# Mutations in a minibinder against a Methylotenera response regulator receiver protein

The binder covers a surface near the C-terminus of a response regulator receiver protein from Methylotenera, made up of one face of a helix, the neighbouring strand and the adjoining loops. All structures and effects on binding described here are computed predictions, not measurements.

Target sequence: MEKLLIIDDGYELFNSLQLSFGYDEYKISQAKNEQQAIKLAETEVPKIIIMNLTATGDYGLDKLKKLKETAQLKKSNLILLSTQAQQKEISKEVNDDATYFIPQPFSPNDLTTVLTGIRTKEFAKNSKISV

Starting design, an 82-residue minibinder: SEKEKERALREALSLALDDKEVVERIVSIVMRAGVSEELFKFLLKFVIGLAENKKRGTVIYFGGKTPAEKLVEIAEKIEENA

Co-folded model of the target and the binder:
């Protein structure tokens, strides 16, 4: 079961993802602030990190980017929940293949779509058979 | 059937993307590659999700790429690894 970390100070996003995925596909953990997020990222080593930028602001993004560069988290996927204005500004500085932006207002379907895209890309990469 | 898969993929892509040439390019690559049933199911689910997002007016960015650019990238990776 893959691990997913939510960085958000409310329970609406966490509850929505639990209802959509439950414990069947992901072990979902939540951090409500930057300090909790760094600790959980280091201990859980999640494959997917969802960060609500309206809740944590820009303070956490730089630290999470640095943490993601560690060997254990290099391959983690970062999903940023942001306004379109934030997305445009941040995308000028963050432009890697494992960072995804979902503008507010968003729905659980938006997150499901991104998660499906990540899995489809992984299947596409792993369909190559050793010769 | 392979014809049913092709029709379903083309229909979903046509809802998700505006450019018919890009739609046909992706369909051609995927069907020519002969993907597994499992990979096809994930790809189709992803495209359907993108169509729903477009219907709502939501724009999801994939590291600075549009949905069309991301789908082409995935299709080309499928072909490369087939």
């Amino acid at each position: 079961m893959e691990k997913l970390l939510i960085i958000d100070d409310g329970y609406e996003l966490f509850n929505s993802l639990q209802l959509s995925f439950g414990y069947d596909e992901y072990k979902i953990s939540q951090a409500k602030n930057e300090q909790q997020a760094i600790k959980l990222a280091e201990t859980e080593v999640p494959k997917i990190i969802i960060m609500n930028l309206t809740a944590t602001g820009d303070y956490g993004l730089d630290k999470l980017k640095k943490l993601k560069e560690t060997a254990q988290l290099k391959k983690s996927n970062l999903i940023l929940l942001s306004t379109q204005a934030q997305q445009k500004e941040i995308s000028k500085e963050v432009n890697d293949d494992a960072t995804y932006f979902i503008p507010q207002p968003f729905s659980p379907n938006d997150l499901t779509t991104v998660l499906t895209g990540i899995r489809t890309k992984e299947f596409a990469k792993n369909s190559k058979i050793s010769v | 059937s392979e014809k049913e898969k092709e029709r379903a993929l083309r229909e979903a892509l046509s809802l998700a993307l505006d450019d018919k040439e890009v739609v046909e390019r992706i369909v051609s690559i995927v069907m020519r590659a002969g993907v597994s049933e499992e990979l096809f199911k994930f790809l189709l689910k992803f495209v359907i999700g993108l169509a729903e997002n477009k219907k709502r007016g939501t724009v999801i960015y994939f590291g600075g790429k549009t949905p069309a650019e991301k789908l082409v990238e995935i299709a080309e990776k499928i072909e490369e690894n087939a």

Initially, binder helix 3 lays Leu39, Phe42, Leu43, Phe46 and Leu50 along the target helix from Thr113 to Ala124. The following binder loop forms backbone hydrogen bonds with target Thr99 and Phe101, and binder helix 4 reaches target Ala124 and Lys125. Each candidate mutates the binder, starting from the best design so far, and is compared with that design.

## Leu39Lys/Arg56Ala

Once Leu39Lys/Arg56Ala is made, the predicted interaction with the target is undermined. Binder Leu39 originally rests against target Phe123 and Ala124, while Arg56 forms a salt bridge with target Asp110. The candidate cannot be placed reliably. Charging a nonpolar contact and removing an ion pair may each contribute.

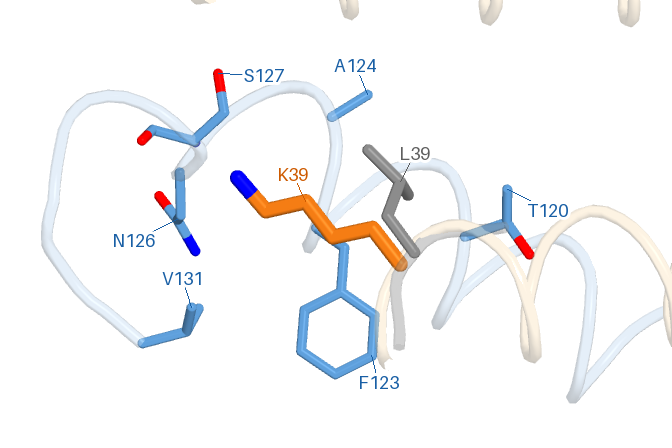
Leu39Lys near target Thr120, Phe123 and Ala124, with the old side chain gray, the new one orange and target residues blue. Dashes in these pictures mark polar contacts in a single prediction; the text counts only contacts that most of the models share.

## Leu43Glu/Ile60Lys

The pair Leu43Glu/Ile60Lys is predicted to hurt binding severely. Before mutation, binder Leu43 touches target Thr120, and Ile60 lies against target Asp110, Thr113 and Val114. No dependable complex emerges afterwards, plausibly because burying charged groups at these sites costs them their contact with water.

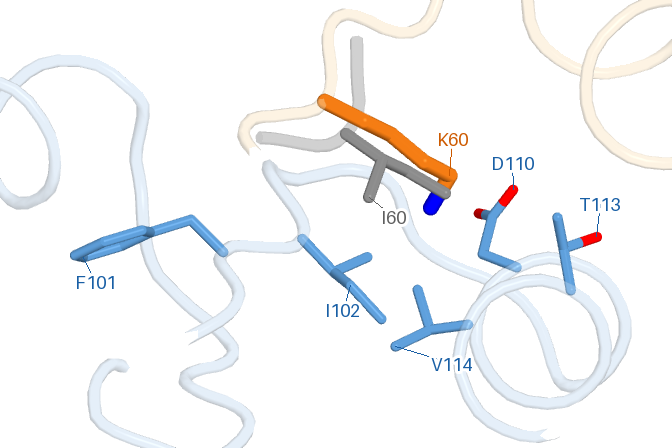
Ile60Lys beside target Ile102, Asp110, Thr113 and Val114.

## Ser36Pro

If the binder takes on Ser36Pro, its engagement with the target is expected to be enhanced. Neither residue at this loop position contacts the target consistently, and binder Asn81 loses its contact with target Lys128, so the contacts do not explain the gain. Proline may stiffen the approach to helix 3. The mutation is carried forward.

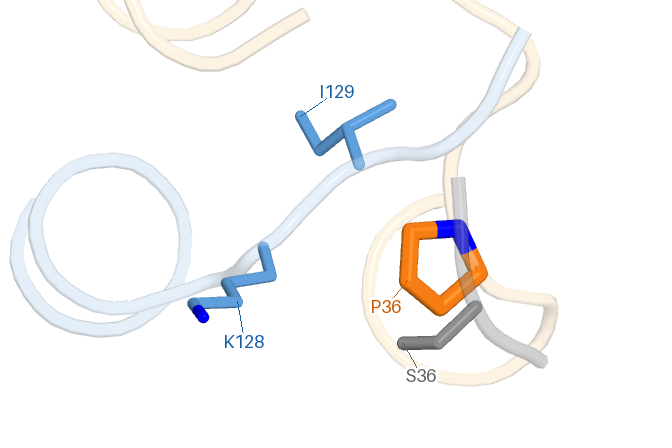
Ser36Pro with target Lys128 and Ile129.

## Gly49Gln

Owing to Gly49Gln, the modelled complex weakens. Gly49, in binder helix 3, only grazes target Thr113, whereas glutamine lies against target Thr112 and Thr113 and hydrogen-bonds to Thr116. The added contacts do not account for the loss, although a long side chain may fit poorly between closely spaced helices.

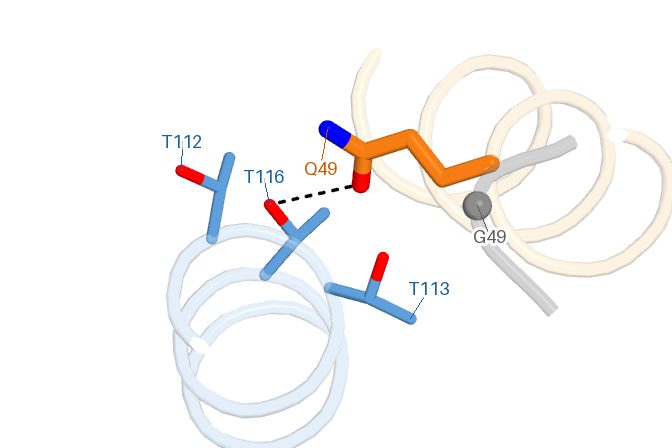
Gly49Gln opposite target Thr112, Thr113 and Thr116.

## Tyr61Val/Gly63Leu

With Tyr61Val/Gly63Leu, binding is expected to decrease relative to the best design so far. Both loop positions keep their backbone hydrogen bonds, and valine, like tyrosine, touches target Gln87 and Phe101. Leucine adds contacts with target Val94, Asn95, Asp96, Thr99 and Phe101, while binder Ile74 parts from target Lys121. The extra bulk may shift the binder, but neither mutation is tested alone.

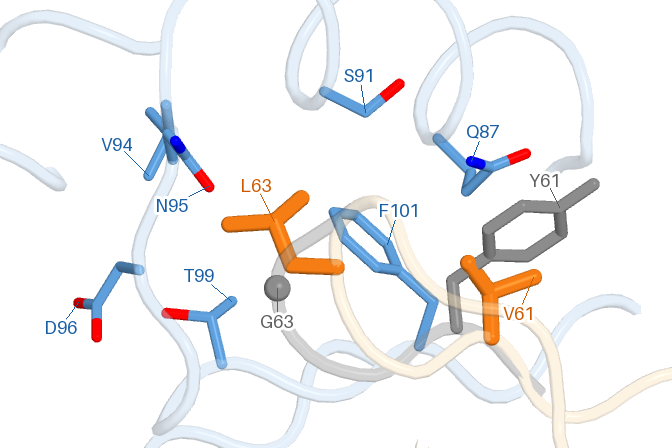
Tyr61Val/Gly63Leu with target Gln87, Val94, Thr99 and Phe101.

## Gly34Arg/Tyr61Leu

Once Gly34Arg/Tyr61Leu is made, the computed interaction is strengthened. Binder loop position 34 has no stable target contact before or after. Leu61 retains the contacts with target Gln87 and Phe101, including the backbone hydrogen bond, which leaves the improvement unexplained. Both mutations are carried forward.

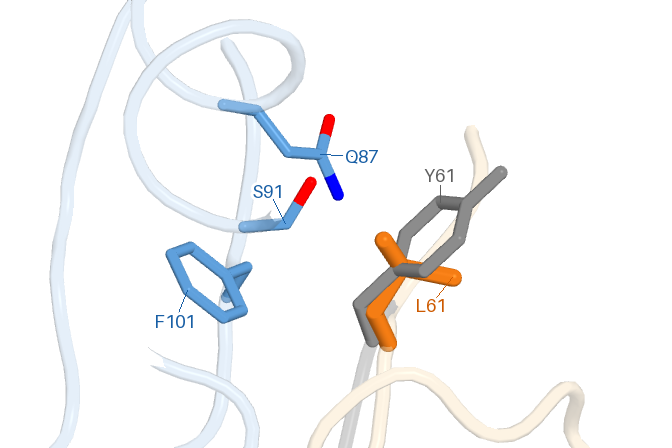
Tyr61Leu beside target Gln87, Ser91 and Phe101.

## Leu15Lys/Phe42His

Leu15Lys/Phe42His hurts predicted binding. Position 15, in binder helix 1, makes no lasting target contact in either form. His42 keeps the backbone hydrogen bond to target Thr120 and still touches Thr120 and Phe123, but no longer reaches Arg119. The smaller, more polar ring may cover this patch less well, though Lys15 could also disturb the binder's fold.

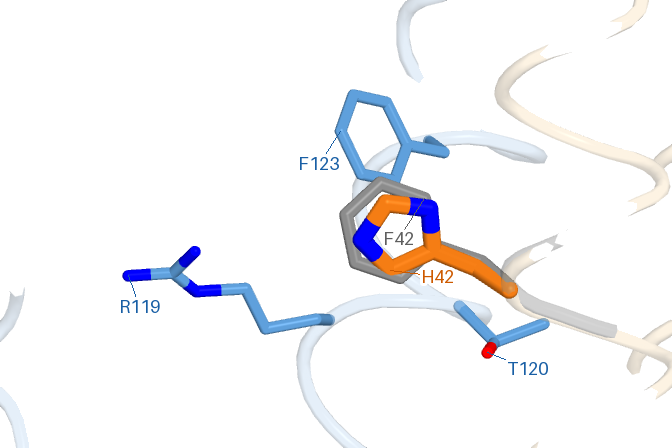
Phe42His with target Arg119, Thr120 and Phe123.

## Phe46Asn/Leu61Phe

If the binder takes on Phe46Asn/Leu61Phe, its engagement is expected to be greatly impaired. Binder Phe46 previously covers target Thr113, Thr116 and Gly117, and Leu61 meets target Gln87 and Phe101. The candidate's placement is uncertain. Because glycine leaves a hollow in a helix surface that a ring can fill, losing Phe46 is a plausible cause, but Phe61 may share responsibility.

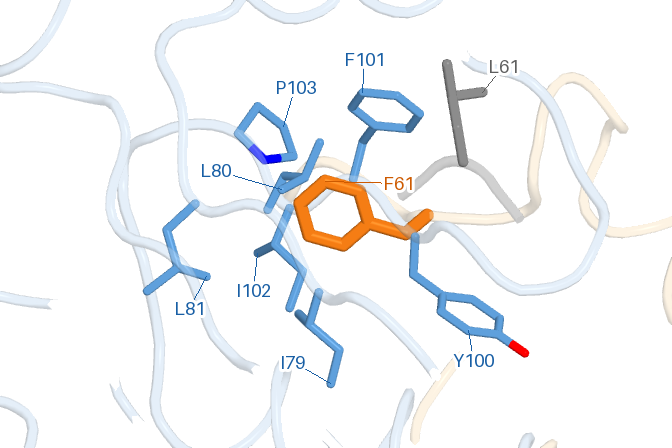
Leu61Phe, laid onto the earlier design's pose, near target Tyr100, Phe101 and Ile102.

## Gly63Ser/Ile74Glu

Owing to Gly63Ser/Ile74Glu, the predicted complex weakens sharply. Beforehand, binder Gly63 pairs with the backbone of target Thr99, and Ile74 in helix 4 sits against target Thr120 and Lys121. The new contacts cannot be assigned with confidence. Serine may restrict the loop's conformation, and glutamate may be too buried to benefit from the nearby lysine.

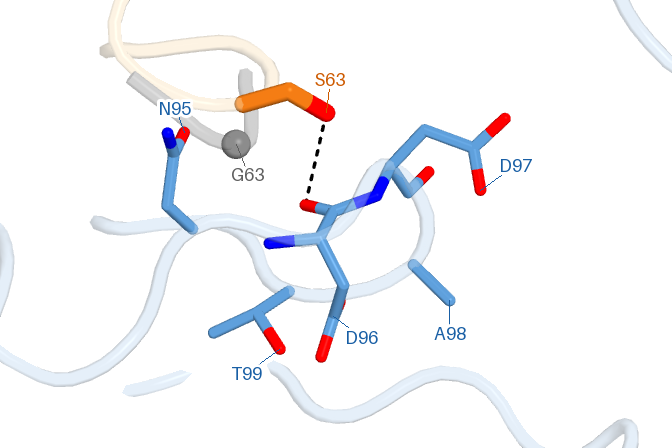
Gly63Ser near target Asp96, Asp97 and Thr99.

## Gly49Gln with Arg34 and Leu61 present

When Gly49Gln is considered in this background, binding is expected to decrease greatly. Glutamine replaces a glancing contact with target Thr113 by contacts with Thr112, Thr113 and Thr116, again hydrogen-bonding to the last. Binder Asn53 and Ile60 gain contacts with target Thr113, but binder Arg56 loses its hydrogen bond to the backbone of target Pro105. The repeated loss suggests that accommodating glutamine disturbs the surrounding fit.

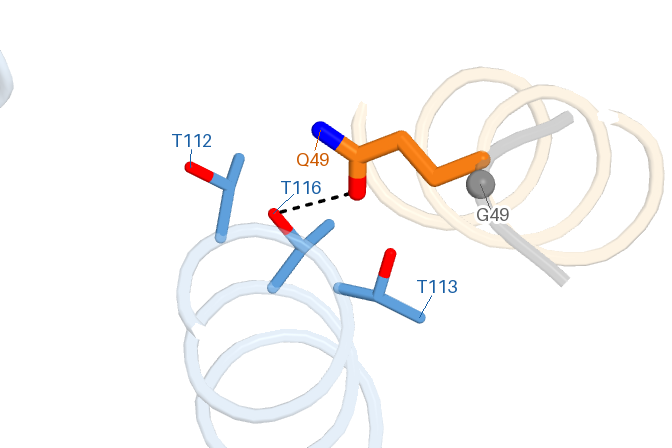
Gly49Gln alongside target Thr112, Thr113 and Thr116.

## Asn81Asp

Once Asn81Asp is made, the modelled interaction is undermined. Asn81, at the end of binder helix 4, hydrogen-bonds to the backbone of target Ala124 and Lys125 and touches Ile129. Aspartate contacts only target Lys128, and binder Ile78 also loses target Ile129. A likely reason is that aspartate lacks the amide needed to donate hydrogen bonds to backbone carbonyls.

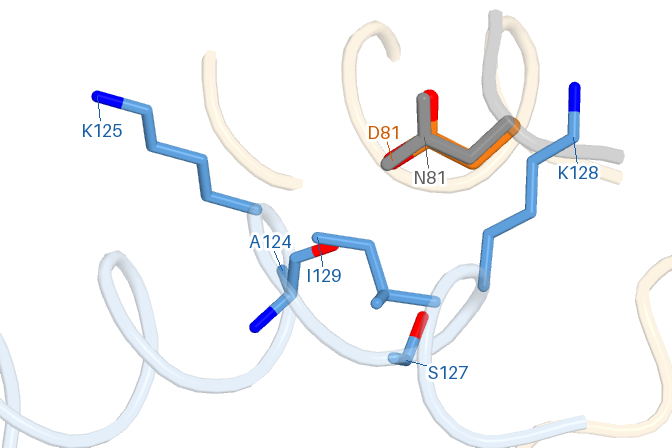
Asn81Asp with target Ala124, Lys125, Lys128 and Ile129.

## Asn53Ser/Lys70Phe

Asn53Ser/Lys70Phe is predicted to help binding. In binder helix 3, Ser53 preserves the hydrogen bond to target Asp110, and Arg56 gains one to target Ser107. In helix 4, Lys70 sits near the like-charged target Lys121, whereas Phe70 nestles against target Tyr100, Gly117 and Lys121. Exchanging repulsion for nonpolar packing could explain the gain, although the mutations are not separated. Both are carried forward.

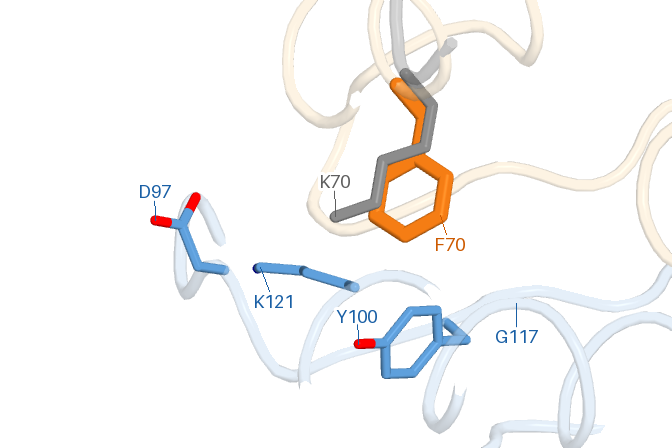
Lys70Phe among target Asp97, Tyr100, Gly117 and Lys121.

## Arg56Pro/Asn81Asp

If the binder takes on Arg56Pro/Asn81Asp, its predicted engagement is roughly preserved. Proline gives up arginine's bonds to target Ser107 and Asp110. Asp81 only brushes target residues 124 to 127, where asparagine makes hydrogen bonds to the backbone. In possible compensation, binder Lys55 forms a salt bridge with target Asp110 and bonds to the Pro105 backbone, while the binder's Gly49 backbone bonds to target Thr113. The pair is not retained.

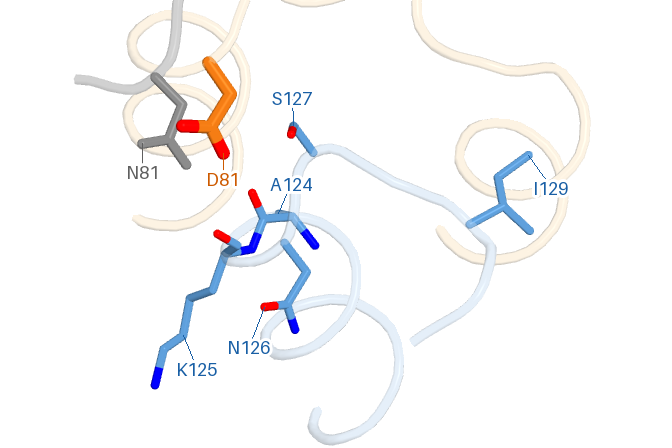
Asn81Asp near target Ala124, Lys125, Asn126 and Ser127.

## Arg34Phe/Leu61Asn

Owing to Arg34Phe/Leu61Asn, the computed complex strengthens. Binder Arg34 by now skims target Ile129, and phenylalanine similarly skims Ile129 and Ser130. Asn61 keeps the packing and backbone hydrogen bond with target Phe101 but leaves Gln87, while binder Ile60 loses contact with target Asp110. These changes offer no clear explanation. Both mutations are carried forward.

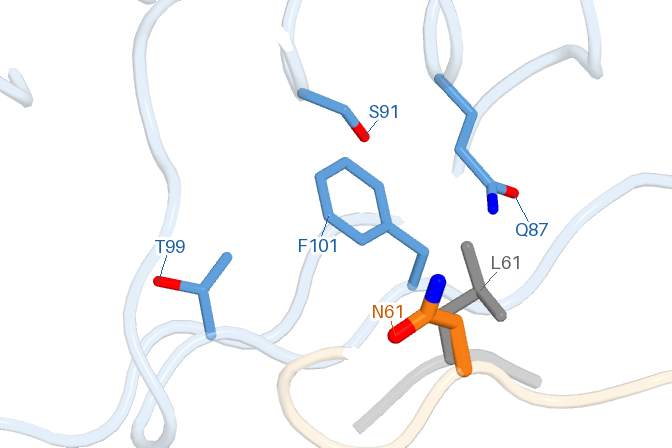
Leu61Asn with target Gln87, Thr99 and Phe101.

## Glu38Arg/Lys77Tyr

With Glu38Arg/Lys77Tyr, binding is expected to stay about level with the best design so far. In binder helix 3, Arg38 maintains the contact with target Phe123 but brings positive charge near target Arg119. In helix 4, Tyr77 extends lysine's contact with target Ala124 to Lys121 and Lys125. Repulsion and added packing may cancel, or both may matter little. Neither mutation is retained.

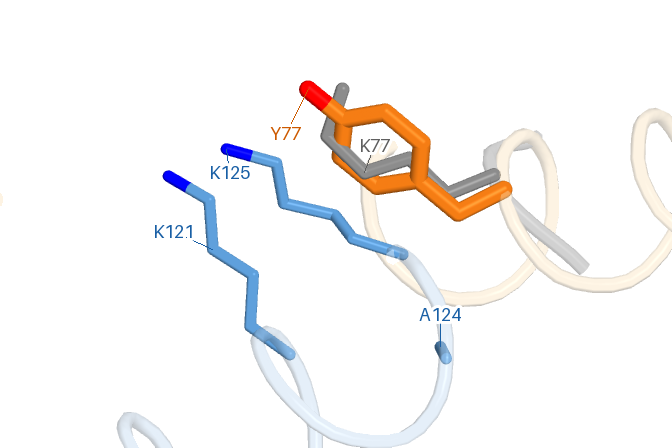
Lys77Tyr beside target Lys121, Ala124 and Lys125.

## Ile60His

Once Ile60His is made, the predicted interaction is undermined. Ile60, in the binder loop, fits against target Ile102 and Val114. Histidine keeps Val114 but trades Ile102 for Asp110, and binder Thr58 loses its hydrogen bond to the backbone of target Pro105. This nonpolar site appears to suit an aliphatic side chain better than a polar ring.

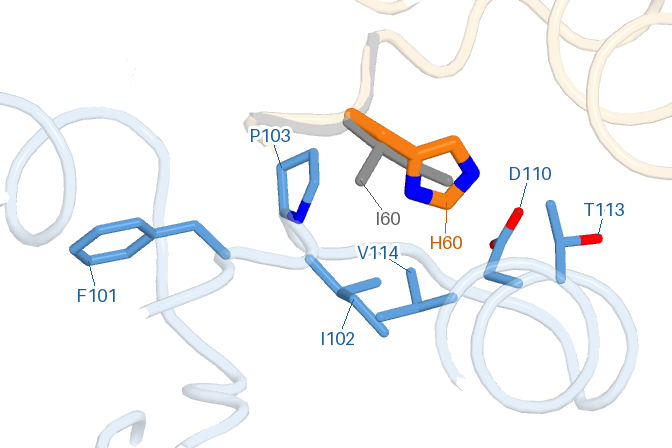
Ile60His with target Ile102, Asp110 and Val114.

## Gly34Phe/Ser36Pro/Asn53Ser/Tyr61Asn/Lys70Phe

The best design overall carries these five mutations. It is predicted to bind far better than the starting design, and its interface is modelled with confidence.

Final sequence: SEKEKERALREALSLALDDKEVVERIVSIVMRAFVPEELFKFLLKFVIGLAESKKRGTVINFGGKTPAEFLVEIAEKIEENA

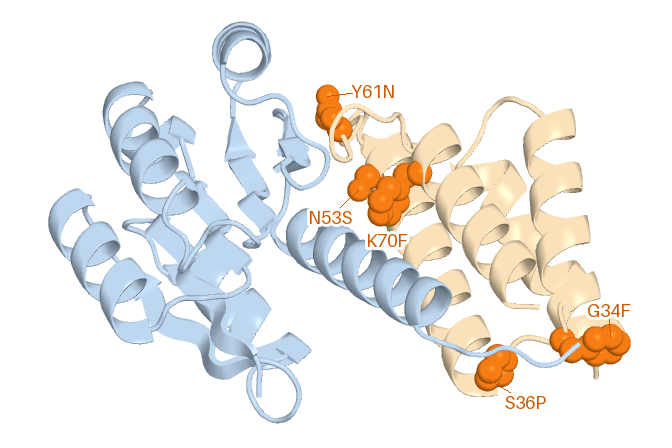
The final complex, with the target pale blue, the binder pale orange and side chains that differ from the start as orange spheres.

## What the predictions favor

Along the target helix, the predictions favor nonpolar binder residues: leucines at 39, 43 and 50, phenylalanines at 42, 46 and 70, and isoleucines at 74 and 78. Support comes from paired mutations, or from contacts alone for 50 and 78. Beside the target strand, they favor binder Ile60 and backbone pairing through position 61 and Gly63, with no need for an aromatic ring at 61. Outside the contact surface, they favor proline at binder position 36.

Polar residues suit the edges, where binder Ser53 and Arg56 engage target Asp110 and binder Asn81 bonds to the target backbone, though losing Arg56 and Asn81 together is tolerated when other bonds form. The predictions argue against glutamine in place of binder Gly49, histidine at 60, aspartate alone at 81, and charged or polar replacements within the nonpolar face.